Target: divalent cation tolerance protein, from bacteria: MRTAGLETAAEYCVVIVTTATEAEALSLADHLVAEHLAACVQILPIQSIYRWQGAVHRDPEWQLLIKTPIALFEPVRDRLLALHSYEVPEIIALPIIAGSPAYLNWIKEQTHKPSRG

Starting binder, an antibody Fv with each chain numbered straight through from its first residue: VH: EVQLQESGPSLVKPSQTLSLTCSVTGDSVTSDYWSWIRKFPGNKLEYMGYILSSGLIYYHPSLKSRISITRDTSKNQYYLQLNSVTTEDTATYYCASFPGDVWGAGTTVTVSS VL: DIVLTQSPATLSVTPGDSVSLSCRASQSVGAFLHWYQQKSHESPRLLIKYAKFSESGIPSRFSGSGSGTDFTLSINSVETEDFGMYFCQQSLKYPATFGGGTKLEIK

Predicted starting complex, target first:
Amino acid sequence: MRTAGLETAAEYCVVIVTTATEAEALSLADHLVAEHLAACVQILPIQSIYRWQGAVHRDPEWQLLIKTPIALFEPVRDRLLALHSYEVPEIIALPIIAGSPAYLNWIKEQTHKPSRG
Amino acid sequence: EVQLQESGPSLVKPSQTLSLTCSVTGDSVTSDYWSWIRKFPGNKLEYMGYILSSGLIYYHPSLKSRISITRDTSKNQYYLQLNSVTTEDTATYYCASFPGDVWGAGTTVTVSS
Amino acid sequence: DIVLTQSPATLSVTPGDSVSLSCRASQSVGAFLHWYQQKSHESPRLLIKYAKFSESGIPSRFSGSGSGTDFTLSINSVETEDFGMYFCQQSLKYPATFGGGTKLEIK
Repeated sequence: MRTAGLETAAEYCVVIVTTATEAEALSLADHLVAEHLAACVQILPIQSIYRWQGAVHRDPEWQLLIKTPIALFEPVRDRLLALHSYEVPEIIALPIIAGSPAYLNWIKEQTHKPSRG
Repeated sequence: EVQLQESGPSLVKPSQTLSLTCSVTGDSVTSDYWSWIRKFPGNKLEYMGYILSSGLIYYHPSLKSRISITRDTSKNQYYLQLNSVTTEDTATYYCASFPGDVWGAGTTVTVSS
Repeated sequence: DIVLTQSPATLSVTPGDSVSLSCRASQSVGAFLHWYQQKSHESPRLLIKYAKFSESGIPSRFSGSGSGTDFTLSINSVETEDFGMYFCQQSLKYPATFGGGTKLEIK
């Protein structure tokens, strides 16, 4: 029946951002959830290796995985930029090409959505 | 569903501490985000501060030296304490969910000798 | 702090009129602009969040538009229950700030 099951345009994404401290990650996550800009934020400790200002750096950081509708990417980005301590924070969105219907609907229900009225 | 109710004195003398309680029903005080907002005479609204589920607290910069927001899970309440009040603190005080989805009824506090 | 300027301060209208309430921010707030209604003897009620998204249960005659620094709340065909105060609020930069309000009153 689904001749091309992933041809439906993605409606949801995972937004990825990193922070220098766990406290910052928790603060960002709480704000996003409180403001209904994200359904869920998962926080993982990571190691980052990158080039910055002519040098290679290795730092422990915290990565946030933010589950939200694609339509909310811009307000999510703007919230992160307003609160983030980095001058050039990593903020990217990965489309969710498939997910269980109940979970995707839950993302919709936990974030704000347009009124039809 | 979620309901918020402010309680506390309606009259406080200058230099004293204003203490208000918000009683929460229909949700746990630890399962959401909570704020205090006040409305001055002349309809000016001010966000005083809020407490996040993580326990982090944010205060309006002009108030941070004299404001305290706390919560008590056993009573399902959260509190405002504002020290060293002046007549300029006369306002209607609201507890509300952060960022502002649900509001209490408000309580008017007059600071006067 | 981001200053929100609401105009006009007072709108006197007859039920059935359509009106627009303005909110201008001193610097860009992106889409982080929300509208509240406060009727006499009531607490504020959230009408519109993120400039244009109506809360559940808000009548369709209310709509919001704008981004950045200029925002509008429109009320199509004002009803008698709509009279009261209307506030805008920005939440992009802390401290979150409110506009001074527009009073919608019967002519």

Every structure and every binding outcome below was computed, not measured, and any of them could be wrong.

## Mutant 1: light-chain A31T and F32L

Entry note: the light-chain A31T, F32L variant of this binder was predicted to bind the target more tightly than the starting design. It became the working design. Both swaps sat in CDR-L1. A31 had no steady contact, whereas T31 hydrogen-bonded to target D78 through both its backbone and its side chain, probably because threonine brought a hydroxyl that alanine lacks. F32 had packed on target L37, P75, D78 and R79; the smaller L32 kept all but L37. The swaps came together, so the gain can't be assigned to either one.

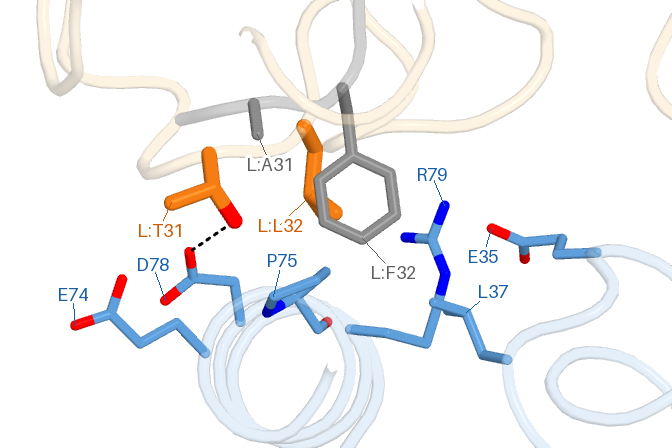
Close-up of light-chain F32L and A31T near target E35, L37, E74, P75, D78 and R79, with the old side chains gray, the new ones orange and the target's residues blue. Dashes in these pictures mark polar contacts in a single prediction; some don't hold up in repeat predictions, and the text doesn't count them.

## Mutant 2: heavy-chain G100L

Regarding the target, the heavy-chain G100L variant was predicted to be a better binder than the working design, and it was carried forward. This was a single swap in CDR-H3, yet neither G100 nor L100 held a steady contact with the target. Elsewhere, heavy-chain L56 regained its packing on target S27 and light-chain Y50 gained a hydrogen bond to target E35, while heavy-chain V2 lost R116. The benefit may have been indirect, perhaps because leucine leaves the loop less flexible than glycine does, but the contacts don't settle it.

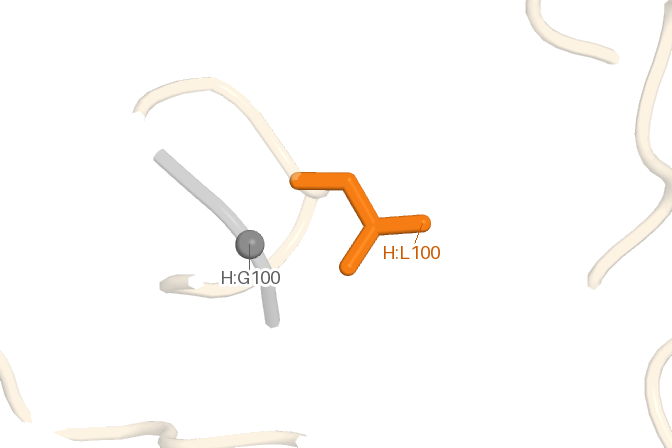
Close-up of heavy-chain G100L, with no target residue close enough to be drawn.

## Mutant 3: light-chain F53L

Swapped into the working design, the light-chain F53L change was predicted to impair binding to the target, and it was dropped. F53, in CDR-L2, had packed on target A71 and L72. L53 kept only a slight touch on L72, and a new salt bridge between heavy-chain D32 and target K113 did not make up the difference. Leucine is greasy too, so the likely shortfall was size: it has less surface to offer than a phenyl ring. No other swap was involved, which makes this a clean test of the position.

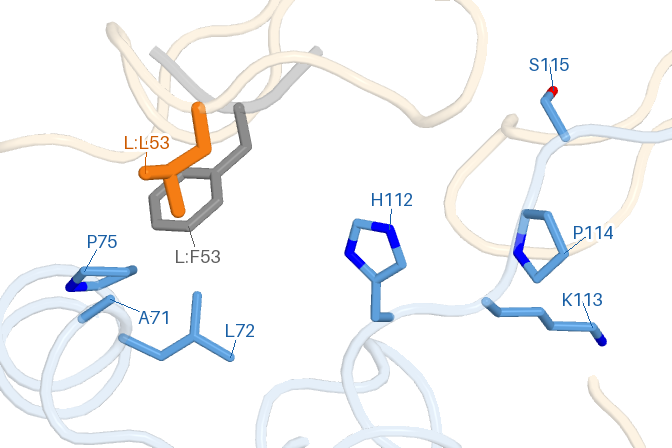
Close-up of light-chain F53L near target A71, L72, P75, H112, K113, P114 and S115.

## Mutant 4: heavy-chain S54N

Heavy-chain S54N probably made no difference to binding, by prediction, and the working design stayed as it was. S54, in CDR-H2, had hydrogen-bonded to target D30, and N54 did the same. Both side chains are small and polar, which plausibly explains the tie. Around them, heavy-chain L52 lost its packing on D30 and L56 its packing on S27, while heavy-chain V2 picked up target R116, all without a clear predicted effect.

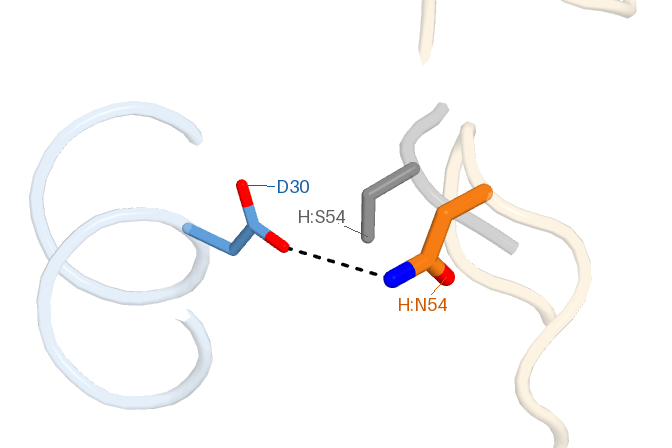
Close-up of heavy-chain S54N near target D30.

## Mutant 5: heavy-chain F98H and light-chain Y50H

Modeling suggested that, upon heavy-chain F98H and light-chain Y50H together, the binder lost a great deal of affinity for the target. The pair was dropped. F98, in CDR-H3, had packed on target E35. Y50, in CDR-L2, had hydrogen-bonded to E35 and packed on target L37 and P75. The model could not place either histidine reliably, so there are no new contacts to read. Histidine is smaller and more polar than either residue it replaced and may have filled these spots poorly, but the pair doesn't show which swap did the harm.

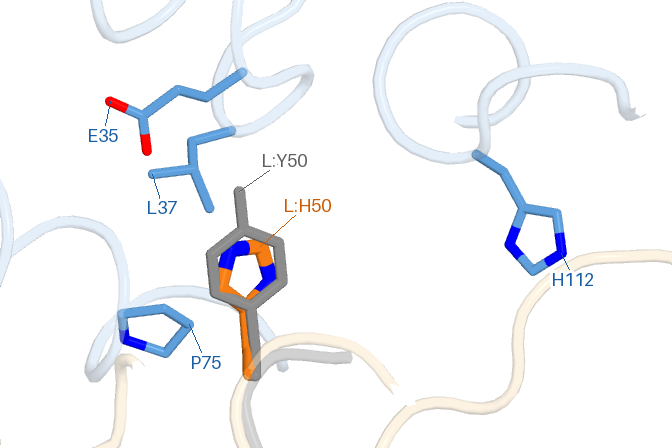
Close-up of light-chain Y50H near target E35, L37, P75 and H112.

## Mutant 6: heavy-chain L52V

Entry note: the heavy-chain L52V variant was predicted to bind the target about as tightly as the working design, which was kept. L52, in CDR-H2, had packed on target D30 and H31; the shorter V52 reached neither steadily. Heavy-chain S54 also lost its hydrogen bond to D30, while heavy-chain Y33 gained packing on D30 and a hydrogen bond to that residue's backbone. The new Y33 contacts may have offset the losses, so L52 looked replaceable here.

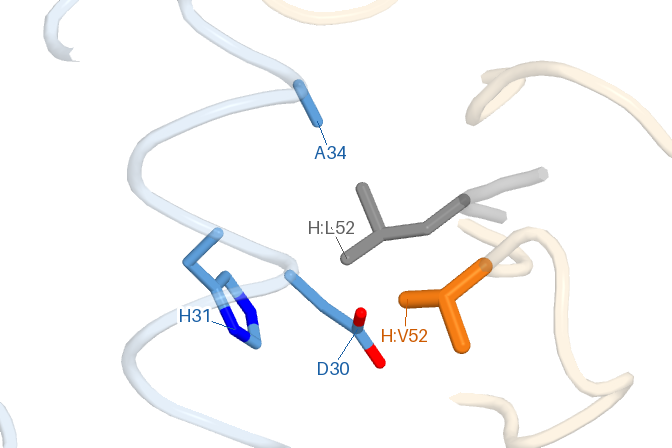
Close-up of heavy-chain L52V near target D30, H31 and A34.

## Mutant 7: heavy-chain L52Y, light-chain L32Q and light-chain F53W

Regarding the target, the variant with heavy-chain L52Y and light-chain L32Q and F53W was predicted to be a much worse binder than the working design, and it was dropped. L52 had packed on target D30 and H31, L32 on P75, D78 and R79, and F53 on A71 and L72. None of the three new side chains could be placed with confidence. One plausible strain was glutamine, a polar residue put where leucine had been packing. Three swaps at once leave the blame unassigned.

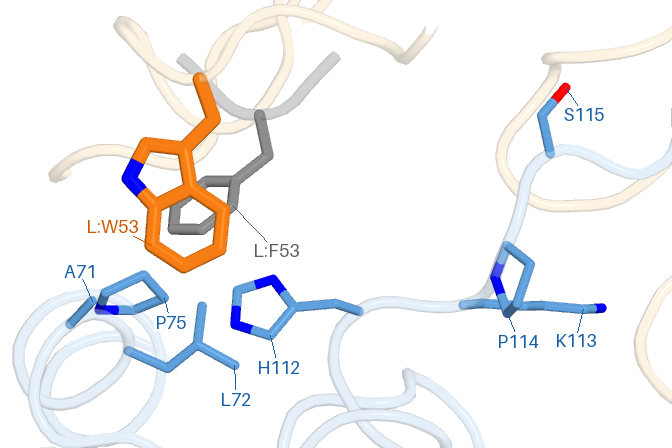
Close-up of light-chain F53W near target A71, L72, P75, H112, K113, P114 and S115.

## Mutant 8: heavy-chain L56D, heavy-chain F98N and light-chain S54T

Swapped into the working design, heavy-chain L56D and F98N with light-chain S54T were predicted to impair binding to the target, and they were dropped. L56 had packed on target S27 and D30; D56 put a negative charge close to D30, also negative, and that repulsion is a reasonable suspect. N98 still packed on target E35 and added hydrogen bonds, its side chain to the backbone of A34 and its own backbone to K113. Light-chain position 54 had no steady contact before or after. More hydrogen bonds did not rescue the trio, and its parts can't be separated.

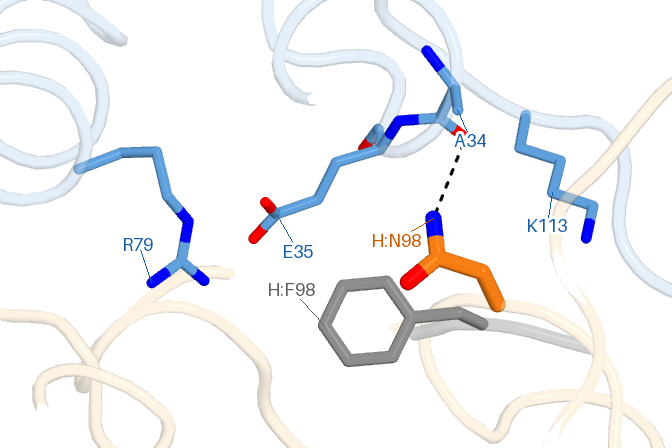
Close-up of heavy-chain F98N near target A34, E35, R79 and K113.

## Mutant 9: heavy-chain F98Y, light-chain Y50F and light-chain F53R

Heavy-chain F98Y with light-chain Y50F and F53R probably impaired binding severely, by prediction, and the trio was dropped. Y98 kept the packing on target E35 and added A34 and a hydrogen bond to E35. F50 still packed on target L37 and P75 but lost the hydrogen bond to E35, as expected of a ring without a hydroxyl. R53 held on to L72 and lost A71. The losses lay on the light chain, though the trio doesn't prove that they decided the result.

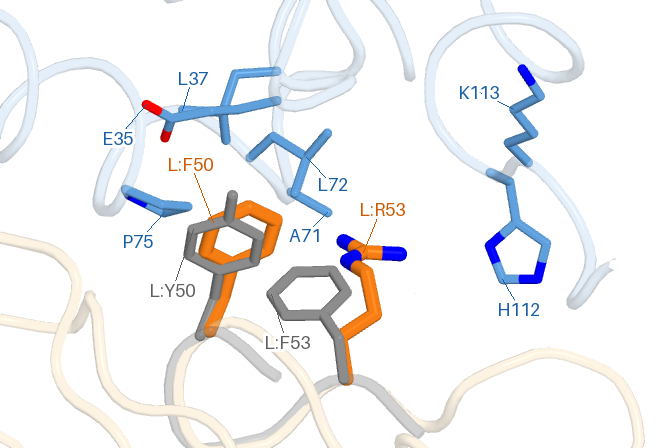
Close-up of light-chain F53R and Y50F near target E35, L37, A71, L72, P75, H112 and K113.

## Mutant 10: heavy-chain P99H

Modeling suggested that, upon heavy-chain P99H, the binder lost affinity for the target, so the working design stood. P99, in CDR-H3, had made only light contact with target E35. H99 gained a hydrogen bond to the backbone of target A34, which looks like an improvement on paper. But heavy-chain Y50 lost its hydrogen bond to H31, and L52 and S54 lost their contacts with D30. The bulkier, more flexible histidine may have disturbed how the heavy chain sat.

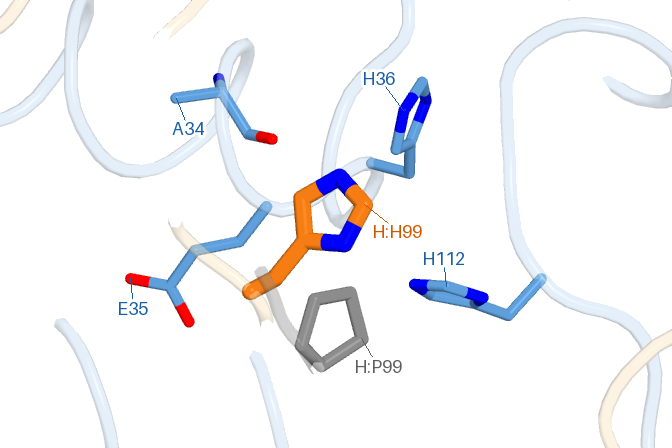
Close-up of heavy-chain P99H near target A34, E35, H36 and H112.

## Mutant 11: heavy-chain Y50Q, light-chain L32F and light-chain Y50D

Entry note: the variant with heavy-chain Y50Q and light-chain L32F and Y50D was predicted to bind the target far less tightly than the working design, and it was dropped. Heavy-chain Y50 had packed on and hydrogen-bonded to target H31, L32 had packed on P75, D78 and R79, and light-chain Y50 had bonded to E35 and packed on L37 and P75. None of the replacements settled into a reliable position. An aspartate where light-chain Y50 had met E35 would risk charge repulsion, but the three effects can't be told apart.

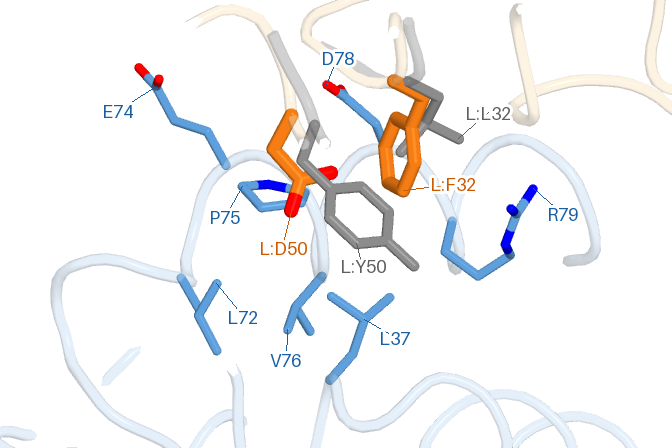
Close-up of light-chain L32F and Y50D, laid onto the earlier design's pose, near target L37, L72, E74, P75, V76, D78 and R79.

## Mutant 12: heavy-chain Y50L and L52S

Regarding the target, the heavy-chain Y50L, L52S variant was predicted to be a worse binder than the working design, and it was dropped. Y50 had packed on and hydrogen-bonded to target H31, and L52 had packed on D30 and H31. Neither L50 nor S52 made a steady contact, heavy-chain S54 lost its bond to D30, and the whole pose shifted. Leucine cannot make the tyrosine's hydrogen bond, and serine offers little to pack. L52V alone had been tolerated, so the cost may lie in Y50L, in L52S or in the pairing.

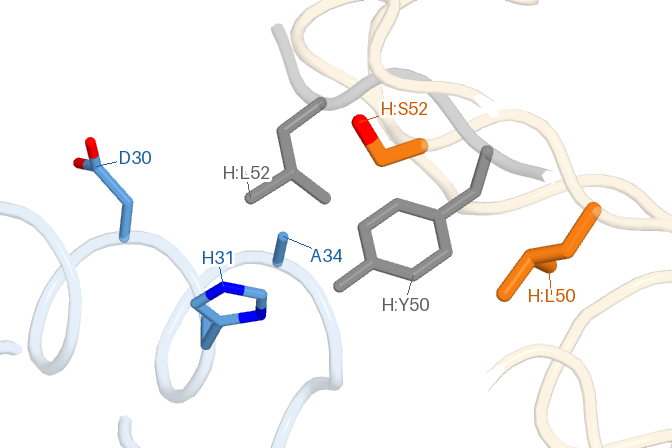
Close-up of heavy-chain L52S and Y50L near target D30, H31 and A34.

## Mutant 13: heavy-chain Y50D

Swapped into the working design, the heavy-chain Y50D change was not predicted to alter binding to the target, and the working design was kept. D50 lost both the packing on target H31 and the hydrogen bond to it, and L52 and S54 lost D30. In return, heavy-chain Y58 hydrogen-bonded to H31 and heavy-chain D32 to H36. These new polar contacts may have covered the losses, which suggests that Y50 was not essential.

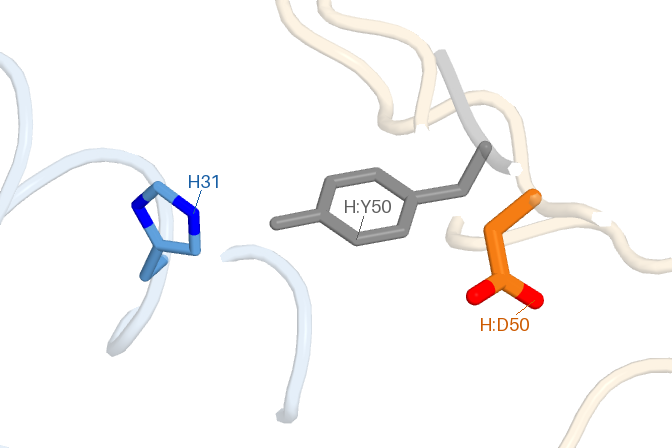
Close-up of heavy-chain Y50D near target H31.

## Mutant 14: heavy-chain Y33W, heavy-chain L56G and light-chain Y94L

Heavy-chain Y33W and L56G with light-chain Y94L probably improved binding, by prediction, and all three were carried forward. In CDR-H1, Y33 had packed on target A34 alone, while W33 packed on D30, H31 and A34, as a larger aromatic surface might. G56 gave up the packing on S27 and D30, and L94 the faint touch Y94 had on H31 and R79. Hydrogen bonds from heavy-chain Y50 and S54 also went. W33 was the only swap to add contacts, but the trio doesn't isolate it.

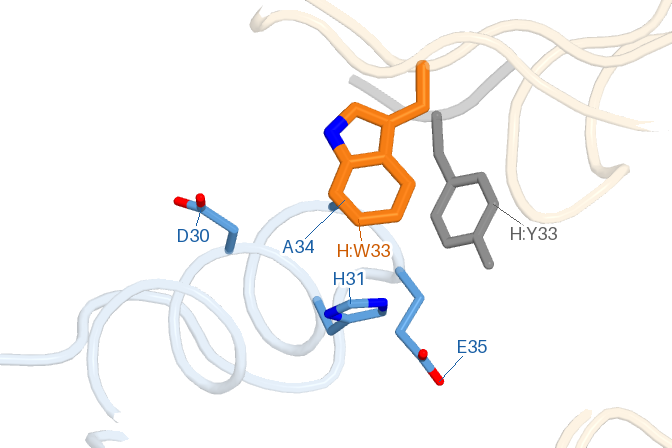
Close-up of heavy-chain Y33W near target D30, H31, A34 and E35.

## Mutant 15: heavy-chain W33F, heavy-chain F98K and light-chain T31R

Modeling suggested that, upon heavy-chain W33F and F98K with light-chain T31R, the binder lost much of its affinity for the target. The trio was dropped. F33 packed on the same three target residues as W33. K98 gave up the packing on A34 and E35 for a salt bridge to E35, but sat close to R79, another positive charge, which may have cost it. R31 gained a salt bridge to target E74 and kept only the backbone bond to D78. The pose shifted, and no single swap can be blamed.

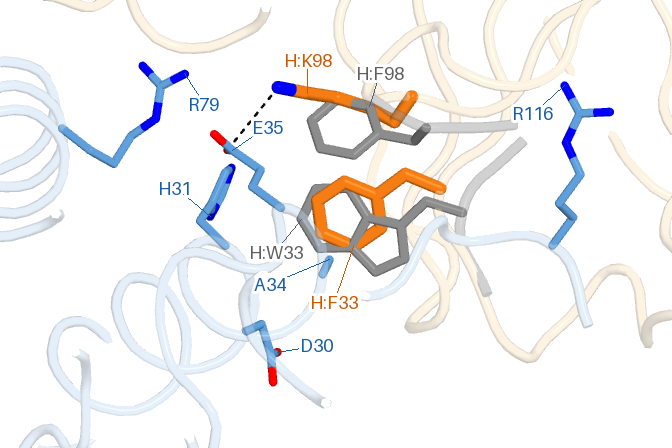
Close-up of heavy-chain W33F and F98K near target D30, H31, A34, E35, R79 and R116.

## Mutant 16: heavy-chain W33Y, heavy-chain F98Y and light-chain T31S

Entry note: the variant with heavy-chain W33Y and F98Y and light-chain T31S was predicted to bind the target less tightly than the working design, and it was dropped. Y33 lost the packing on target H31, in keeping with its smaller ring system. Y98 kept A34 and E35 and added a hydrogen bond to E35, and S31 kept both bonds to D78. Heavy-chain Y50 and S54 regained their bonds to H31 and D30, but V102 lost R116 and the pose shifted. The cause stays shared among the three.

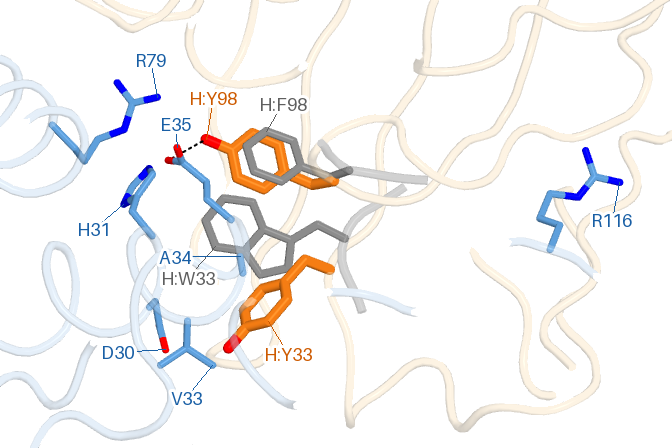
Close-up of heavy-chain F98Y and W33Y near target D30, H31, V33, A34, E35, R79 and R116.

## Where the design ended

The best design was mutant 14, predicted to bind far better than the start. It carried heavy-chain Y33W, L56G and G100L, and light-chain A31T, F32L and Y94L: VH: EVQLQESGPSLVKPSQTLSLTCSVTGDSVTSDWWSWIRKFPGNKLEYMGYILSSGGIYYHPSLKSRISITRDTSKNQYYLQLNSVTTEDTATYYCASFPLDVWGAGTTVTVSS VL: DIVLTQSPATLSVTPGDSVSLSCRASQSVGTLLHWYQQKSHESPRLLIKYAKFSESGIPSRFSGSGSGTDFTLSINSVETEDFGMYFCQQSLKLPATFGGGTKLEIK

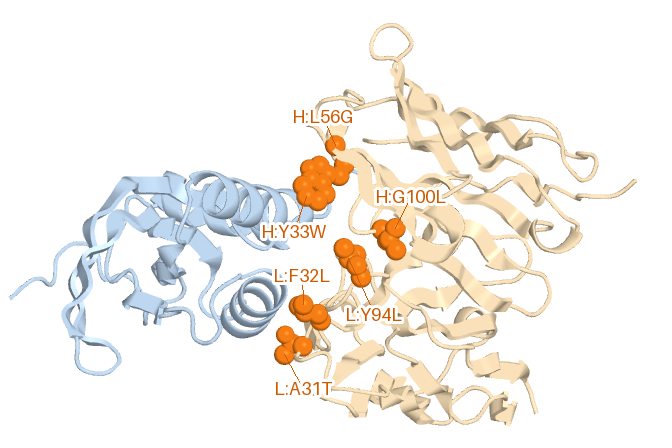
The whole final complex, target pale blue and binder pale orange, with the side chains that differ from the start as orange spheres.

## What this target wants from a binder

The predictions favored a mostly greasy and aromatic interface with a few well-placed hydrogen bonds. The clearest single lesson was light-chain 53, which wanted a phenylalanine against target A71 and L72: leucine alone was worse, and tryptophan and arginine appeared only in failed groups. Heavy-chain P99 was also best left alone, since histidine weakened the prediction despite a new bond.

Other preferences are less certain because swaps came together. A broad aromatic at heavy-chain 33, tryptophan in the best design, suited D30, H31 and A34. Phenylalanine at heavy-chain 98 outlasted histidine, asparagine, tyrosine and lysine, always in company. Light-chain Y50 combined packing on L37 and P75 with a bond to E35, and every group that replaced it fared far worse. Leucine at light-chain 32 suited P75, D78 and R79, and threonine at light-chain 31 suited D78.

Heavy-chain 50, 52 and 54 tolerated some single swaps, and leucine at heavy-chain 100 helped without touching the target. The predictions advise against placing negative charge near D30 or E35, or positive charge near R79, and against counting a new hydrogen bond or salt bridge as a gain in itself.